Engineer: How does a nanobody grip strands that expose leucine and isoleucine side chains, with charged and polar groups on either side? The target is PurS, a subunit of phosphoribosylformylglycinamidine synthase, from Pyrodictiaceae.

Target: MPRHRVLVIVTYKPSARDPEGETLAAELRRLGYTWVQGIRAGKAFIVEVEAETREEAEKLVKEMAHETRLFNPAVHTLLVIPLA

Starting nanobody: QVQLVESGGGVVQPGRSLRLSCAASGSLLSFVVIGWYRQAPGKQRELVASIVVAIDETNYADSVKGRFTISRDNSKNTMYLQMNSLKPEDTAVYYCYAIKVFMDENEQLSFIIYWGQGTQVTVSS

Backbone model:
């Protein structure tokens, strides 16, 4: 089967608390970077998938992310972008 | 408003090379992904190559791996597709594309794809 690569981006929603972003912003301000008004933290994954088509690969990755709790839709938002 | 302009297409014999260029009206660093699609007559658009901009990760379709090379020059806001060992099955209109990611009003990550106008590549004997 063909191999496809897909970029997955996960971040906290603006309304959700982002402890990682809050901690980093506070530390940067303490170091003198006082113009930092805020930081939103996130993760990116490059996933290699065996599938017949690119469209199928995207669907499989979206489904996997939901089923395995790769992200929590109550507090995170997810984006999937095909790479090849 | 982002504009992408392709150039470098043409008619060539099998086994020859072409280099496509895509000039962006703004910084390439503002995009998450940049790359090339192609569309042959009667077929759907096919993803050919891409770059994940932040980490400079290049990706290729199996049909072109080893023959095509994607690259960029950030100082010129231009990306390139070097196409070597061209085959008749590479005949297509080639489109550059670029993706920006944003947070929409519903707190969802979303994206917009900017497309070039396309440049014709014809490989025939």
């Amino acid at each position: 089967m063909p191999r496809h690569r897909v970029l997955v981006i996960v971040t906290y929603k603006p309304s959700a608390r982002d402890p990682e972003g809050e901690t980093l912003a506070a530390e940067l301000r303490r170091l003198g970077y006082t113009w930092v008004q805020g930081i939103r933290a996130g993760k990116a994954f490059i996933v290699e998938v065996e599938a017949e088509t690119r469209e199928e690969a995207e669907k499989l990755v979206k489904e996997m992310a939901h089923e395995t709790r790769l992200f929590n839709p109550a507090v995170h938002t997810l984006l999937v972008i095909p790479l090849a | 408003q982002v504009q992408l302009v392709e150039s470098g297409g043409g008619v060539v014999q099998p086994g020859r090379s072409l280099r496509l260029s895509c000039a962006a009206s703004g910084s390439l660093l503002s995009f998450v992904v940049i790359g090339w699609y192609r569309q042959a007559p009667g077929k759907q658009r096919e993803l050919v190559a891409s770059i994940v901009v932040a980490i400079d990760e290049t990706n290729y379709a199996d049909s072109v791996k080893g023959r095509f090379t994607i690259s960029r020059d950030n100082s010129k806001n231009t990306m390139y597709l070097q196409m070597n060992s061209l085959k008749p099955e590479d005949t297509a209109v080639y489109y550059c594309y670029a993706i920006k990611v944003f947070m929409d009003e519903n707190e969802q990550l979303s994206f917009i794809i900017y497309w070039g106008q396309g440049t014709q590549v014809t490989v025939s004997s």

Analyst: It has to cover nonpolar surface while giving buried polar groups partners. All structures and outcomes here are computed, not measured. Numbering is sequential along each chain, and each trial alters the template, the best nanobody so far.

Engineer: The first trial makes Ser50→Phe and Val52→Trp in CDR2. Both touch the target's Leu83, the serine hydrogen-bonding to its backbone, and the valine also meets target Leu7.

Analyst: Predicted affinity falls sharply, and no reliable pose emerges. Two aromatic rings may crowd this patch, and phenylalanine cannot supply the hydroxyl's hydrogen bond.

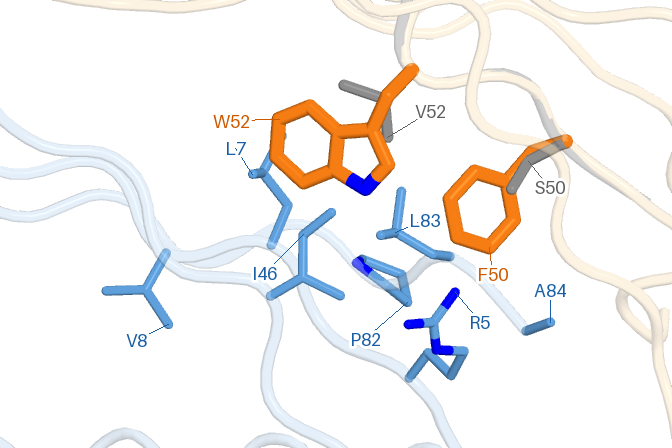
Ser50→Phe and Val52→Trp overlaid on the template's pose near target Leu7 and Leu83, with old side chains gray, new ones orange and target residues blue. The close-ups each come from a single predicted structure, whose polar contacts are dashed; only those that persist from model to model count as bonds in the text.

Engineer: What about Val33→Ile with Glu57→Asp? Val33, in CDR1, contacts target Ile81 and Leu83; Glu57, in CDR2, salt-bridges target Arg5 and touches Ile46.

Analyst: Computed binding hardly moves, so the template stays. Ile33 additionally reaches target Leu7 and Asp57 keeps both partners, while Ser50 stops packing against target Leu83. Similar chemistry seems tolerated.

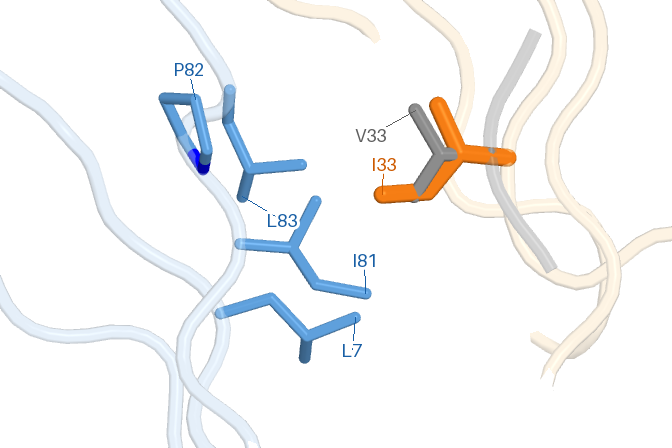
Val33→Ile beside target Leu7, Ile81 and Leu83.

Engineer: Take Tyr97→Val and Leu109→Ser in CDR3. Tyr97 grazes target Pro82. Leu109 lies against target Ile9, Thr77, Leu78 and Leu79, its backbone hydrogen-bonding to Thr77.

Analyst: This is expected to be a much weaker binder, of uncertain placement. Serine probably leaves the nonpolar patch uncovered, though either replacement could be responsible.

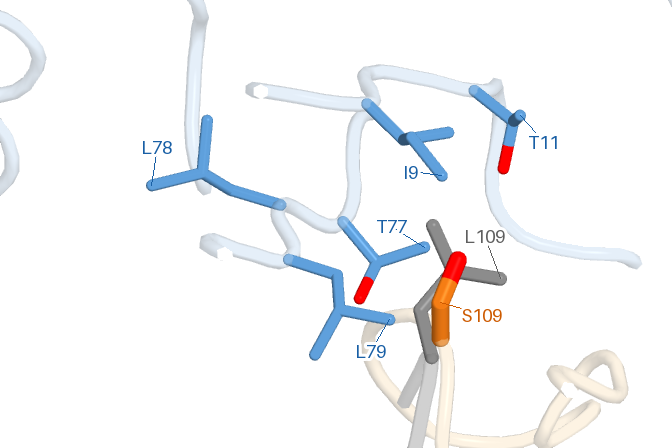
Leu109→Ser overlaid on the template's pose near target Ile9, Thr77 and Leu79.

Engineer: And Ser50→Glu with Glu57→Met, changing the partners of target Leu83 and Arg5?

Analyst: The pair is predicted to impair binding, leaving the pose unresolved. Methionine cannot form the salt bridge, and glutamate may bury a charge against backbone.

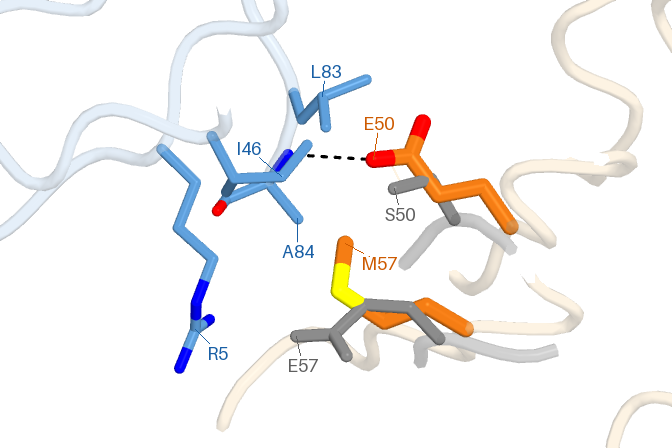
Ser50→Glu and Glu57→Met near target Arg5, Ile46 and Leu83.

Engineer: Next come Val52→Leu, beside target Leu7 and Leu83, and Glu107→Ser. Glu107, in CDR3, rests on the target's Lys13–Pro14–Ser15 loop, hydrogen-bonding to Ser15's backbone and side chain.

Analyst: Predicted binding is weaker, without a dependable pose. Serine may fall short of the loop, or leucine may fit poorly.

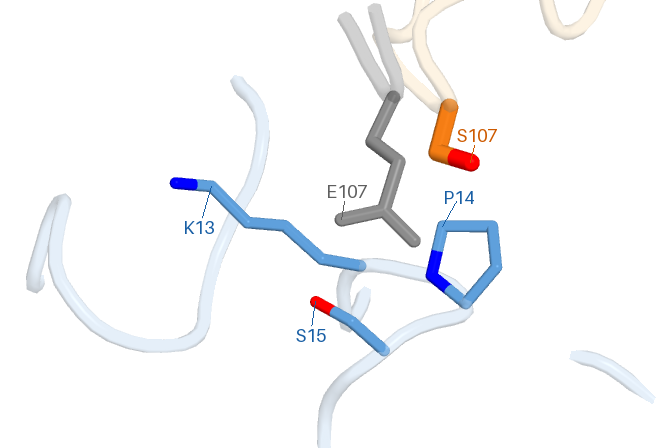
Glu107→Ser by target Lys13, Pro14 and Ser15.

Engineer: What does Tyr97→Phe do alone, where tyrosine just brushes target Pro82?

Analyst: Computed binding goes down, and the pose is uncertain. That faint contact doesn't explain it; perhaps the hydroxyl supports the nanobody's own structure.

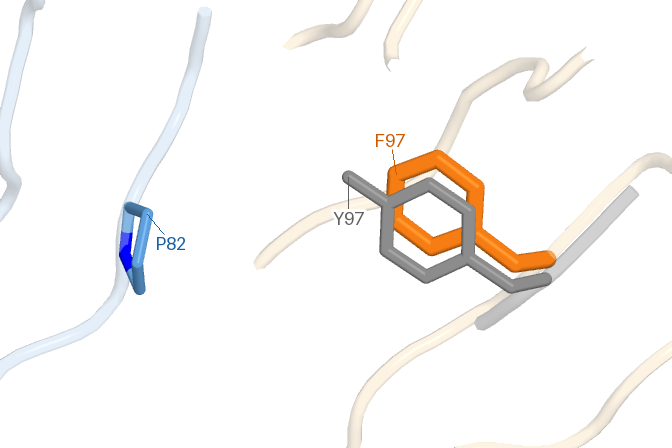
Tyr97→Phe near target Pro82.

Engineer: How about Ile99→Leu, where CDR3 meets target Ile81?

Analyst: Predicted affinity is essentially unchanged, and the template stands. Leucine keeps that contact, although binder Val33 loses its own with Ile81. Either isomer apparently covers the spot.

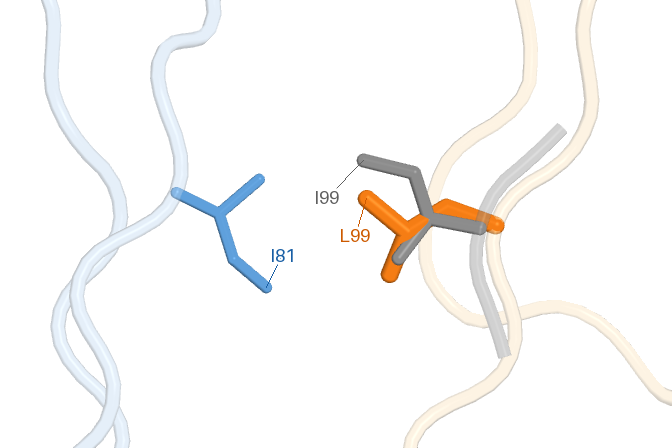
Ile99→Leu next to target Ile81.

Engineer: Consider Leu109→Asn, on the patch around target Ile9 and Leu79.

Analyst: It is expected to be a weaker binder, with no settled pose. Asparagine is near leucine in size but polar, suggesting that this position needs hydrophobic contact.

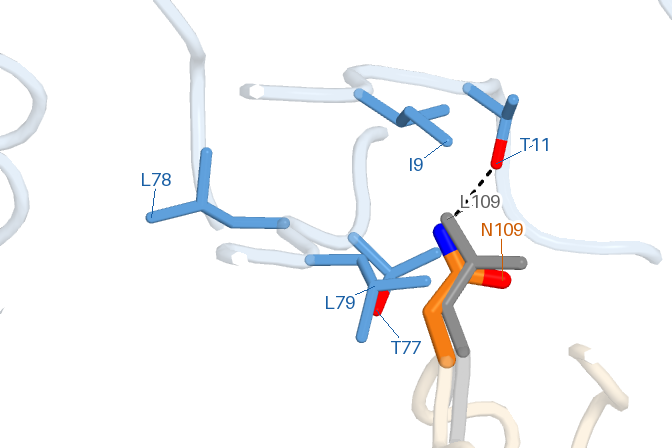
Leu109→Asn near target Ile9, Thr77, Leu78 and Leu79.

Engineer: Now Met103→Tyr and Ser110→Lys in CDR3. Met103 contacts target Pro14 and Thr77; Ser110 skims target Leu79.

Analyst: Predicted affinity rises, and both enter the template. Tyr103 keeps methionine's contacts and adds a hydrogen bond to target Thr11, while Lys110 remains marginal. Binder Phe111 gains target Ile81, which Val33 loses, and Ser50 stops packing against target Leu83. The new bond plausibly helps, but neither replacement is isolated.

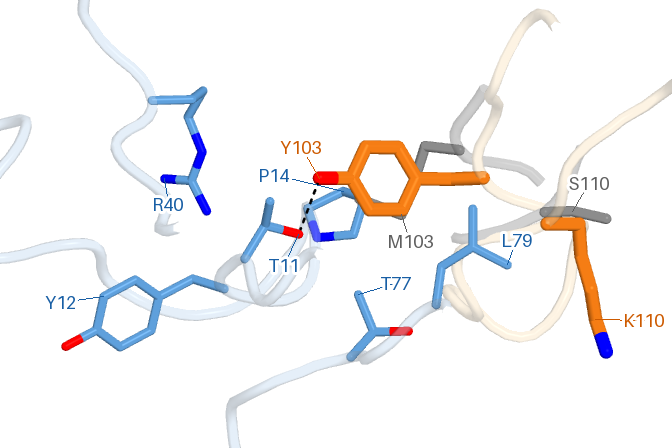
Met103→Tyr and Ser110→Lys with target Thr11, Pro14, Thr77 and Leu79.

Engineer: What of Asn59→Glu in CDR2? Asparagine hydrogen-bonds to target Arg5 and touches Leu83.

Analyst: Computed binding goes down steeply, with no trustworthy pose. A carboxylate ought to suit arginine, so the contacts offer no clear explanation.

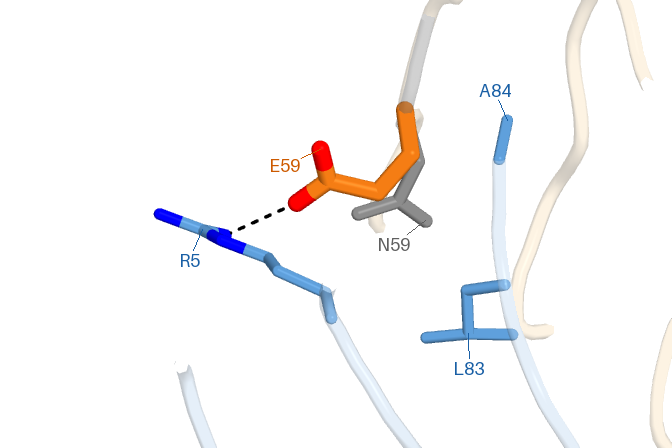
Asn59→Glu near target Arg5, Leu83 and Ala84.

Engineer: Suppose Ser50→Arg accompanies Ile99→Leu, changing the residues against target Leu83's backbone and Ile81.

Analyst: Predicted binding is far weaker, and the placement is doubtful. Leu99 is tolerated in the earlier template, so arginine's bulk and charge are the likelier cause.

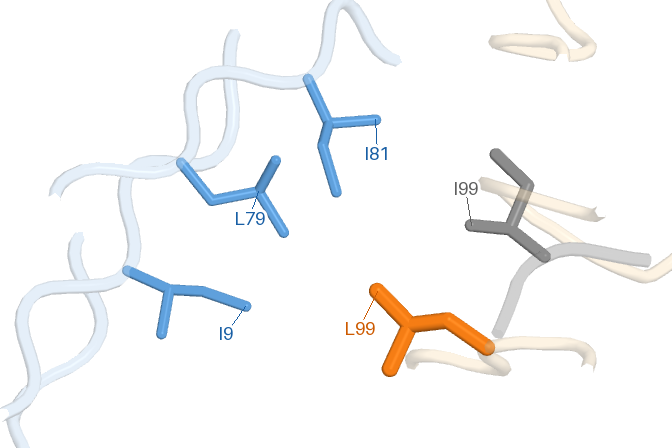
Ile99→Leu near target Ile9, Leu79 and Ile81.

Engineer: And Glu105→Asp, at a CDR3 position without lasting target contact?

Analyst: Computed binding stays level, so it isn't kept. Aspartate also stays clear of the target, presumably in solvent, though Ser50 resumes packing against target Leu83.

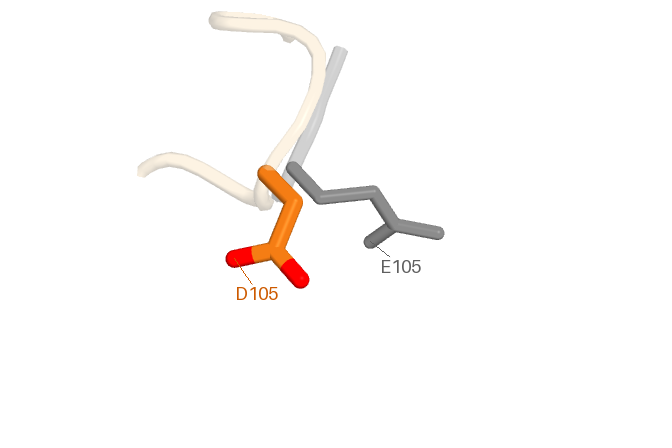
Glu105→Asp, with no target residue near enough to draw.

Engineer: Take Ile99→Val, against target Ile81, with Tyr103→Asp, against target Thr11, Pro14 and Thr77.

Analyst: Predicted affinity falls. Val99 scarcely reaches Ile81. Asp103 keeps Pro14 and salt-bridges target Arg40, but loses Thr11 and Thr77. Binder Val33 and Ser50 recover their lost packing, yet these gains apparently cannot offset the shorter side chains.

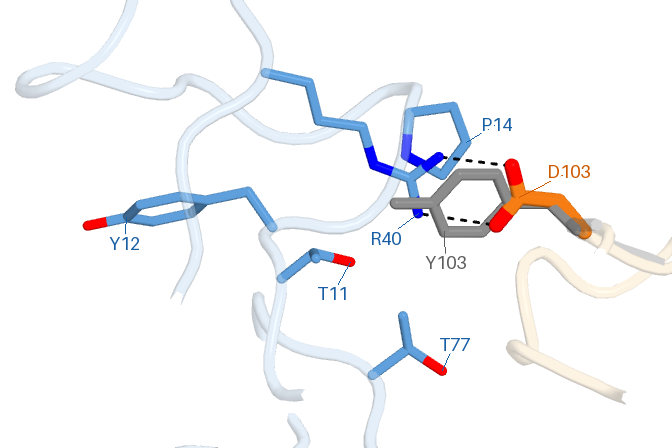
Tyr103→Asp among target Thr11, Pro14, Arg40 and Thr77.

Engineer: What happens with Tyr97→Asp, at the edge of target Pro82, plus Glu107→Asp, on the target's Ser15 loop?

Analyst: They are predicted to impair binding severely, and no clear pose forms. Asp107 keeps the charge but may lack the reach, while Asp97 removes both ring and hydroxyl.

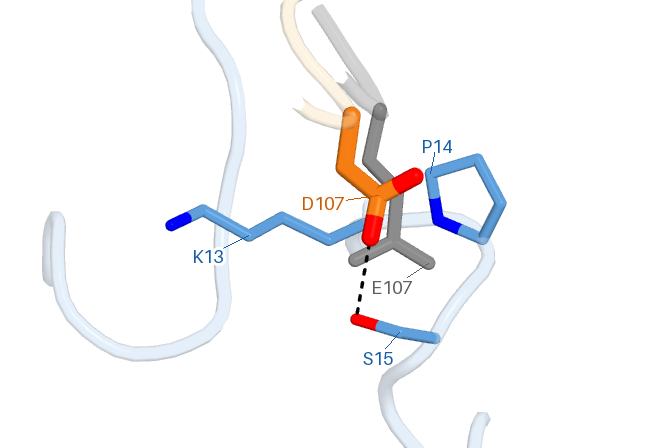
Glu107→Asp by target Lys13, Pro14 and Ser15.

Engineer: Here Asn59→Glu, by target Arg5 and Leu83, is paired with Phe111→Glu. Phe111, in CDR3, covers target Leu79 and Ile81.

Analyst: This is expected to be a stronger binder, and both join the template. Glu59 salt-bridges Arg5 and contacts target Leu83 and Ala84; Glu111 only grazes target Leu79, Val80 and Ile81. Since Glu59 alone fares badly on the same template, its effect evidently depends on position 111, for reasons the contacts don't reveal.

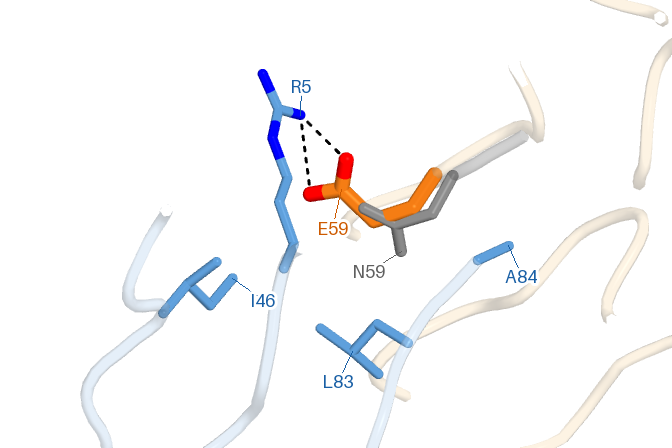
Asn59→Glu with target Arg5, Leu83 and Ala84.

Engineer: How about Val33→Glu, against target Leu83, with Glu107→Pro, where glutamate bonds to target Ser15?

Analyst: Predicted affinity drops a long way, with no credible pose. Glu33 would put charge on nonpolar surface, and proline cannot reproduce the carboxylate's hydrogen bonds. Either could matter.

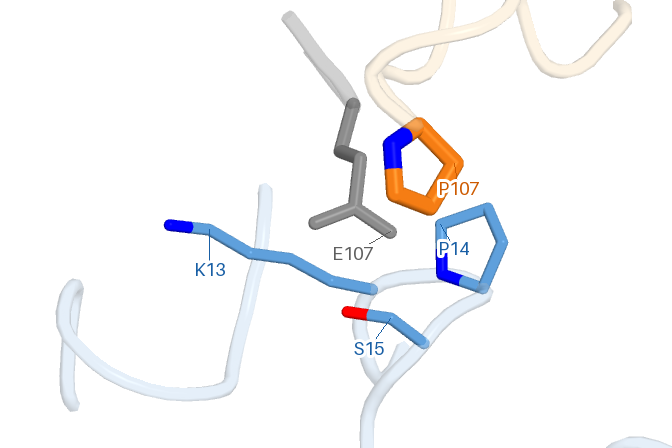
Glu107→Pro overlaid on the template's pose near target Lys13, Pro14 and Ser15.

Engineer: And Glu57→Arg? In this template, Glu57 touches target Ile46 but no longer pairs with Arg5.

Analyst: Computed binding goes up, and the replacement is kept. Arg57 also contacts only Ile46, so the gain has no obvious contact behind it. With Glu59 serving target Arg5, removing a nearby negative charge may ease repulsion.

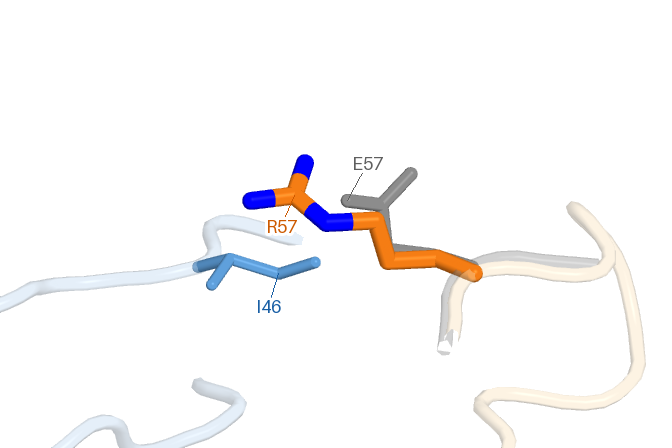
Glu57→Arg beside target Ile46.

Engineer: Which design comes out best overall?

Analyst: That last one, carrying Glu57→Arg, Asn59→Glu, Met103→Tyr, Ser110→Lys and Phe111→Glu. Its predicted binding is far stronger than the starting nanobody's, with a confidently modelled interface.

Final nanobody: QVQLVESGGGVVQPGRSLRLSCAASGSLLSFVVIGWYRQAPGKQRELVASIVVAIDRTEYADSVKGRFTISRDNSKNTMYLQMNSLKPEDTAVYYCYAIKVFYDENEQLKEIIYWGQGTQVTVSS

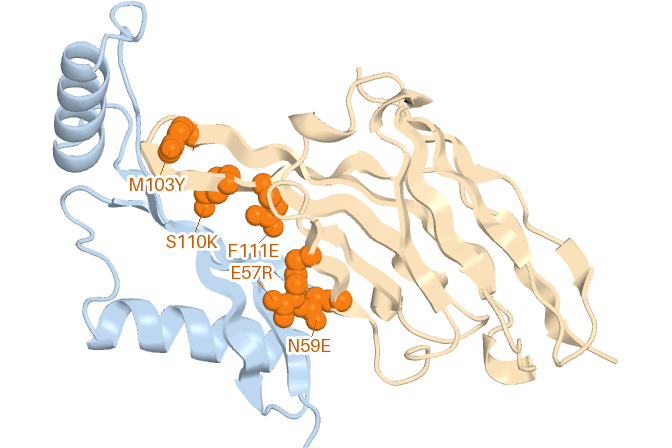
The whole final complex, with the target pale blue, the binder pale orange and side chains differing from the start as orange spheres.

Engineer: So what does this target want from a binder?

Analyst: The predictions favor nonpolar cover along its strands: binder Val33, Val52, Ile99, Val101 and Leu109 against target Leu7, Ile9, Leu79, Ile81 and Leu83. Framework Leu47 and a small Ser50 meet the target's C-terminal end, the serine now bonding to Ala84's backbone.

Around that, they favor polar groups with enough reach: binder Tyr103 to target Thr11, Glu107 to Ser15, and Glu59 to Arg5, which also bonds to binder Tyr60's backbone. Glu59 is favored only alongside Glu111, and Arg57 is seen only with both.

They argue for keeping Tyr97 and avoiding a polar side chain at 109. Less certainly, because these replacements come in pairs, they disfavor bulk or charge at 50, larger residues at 52, charge at 33, and shorter side chains at 99, 103 and 107.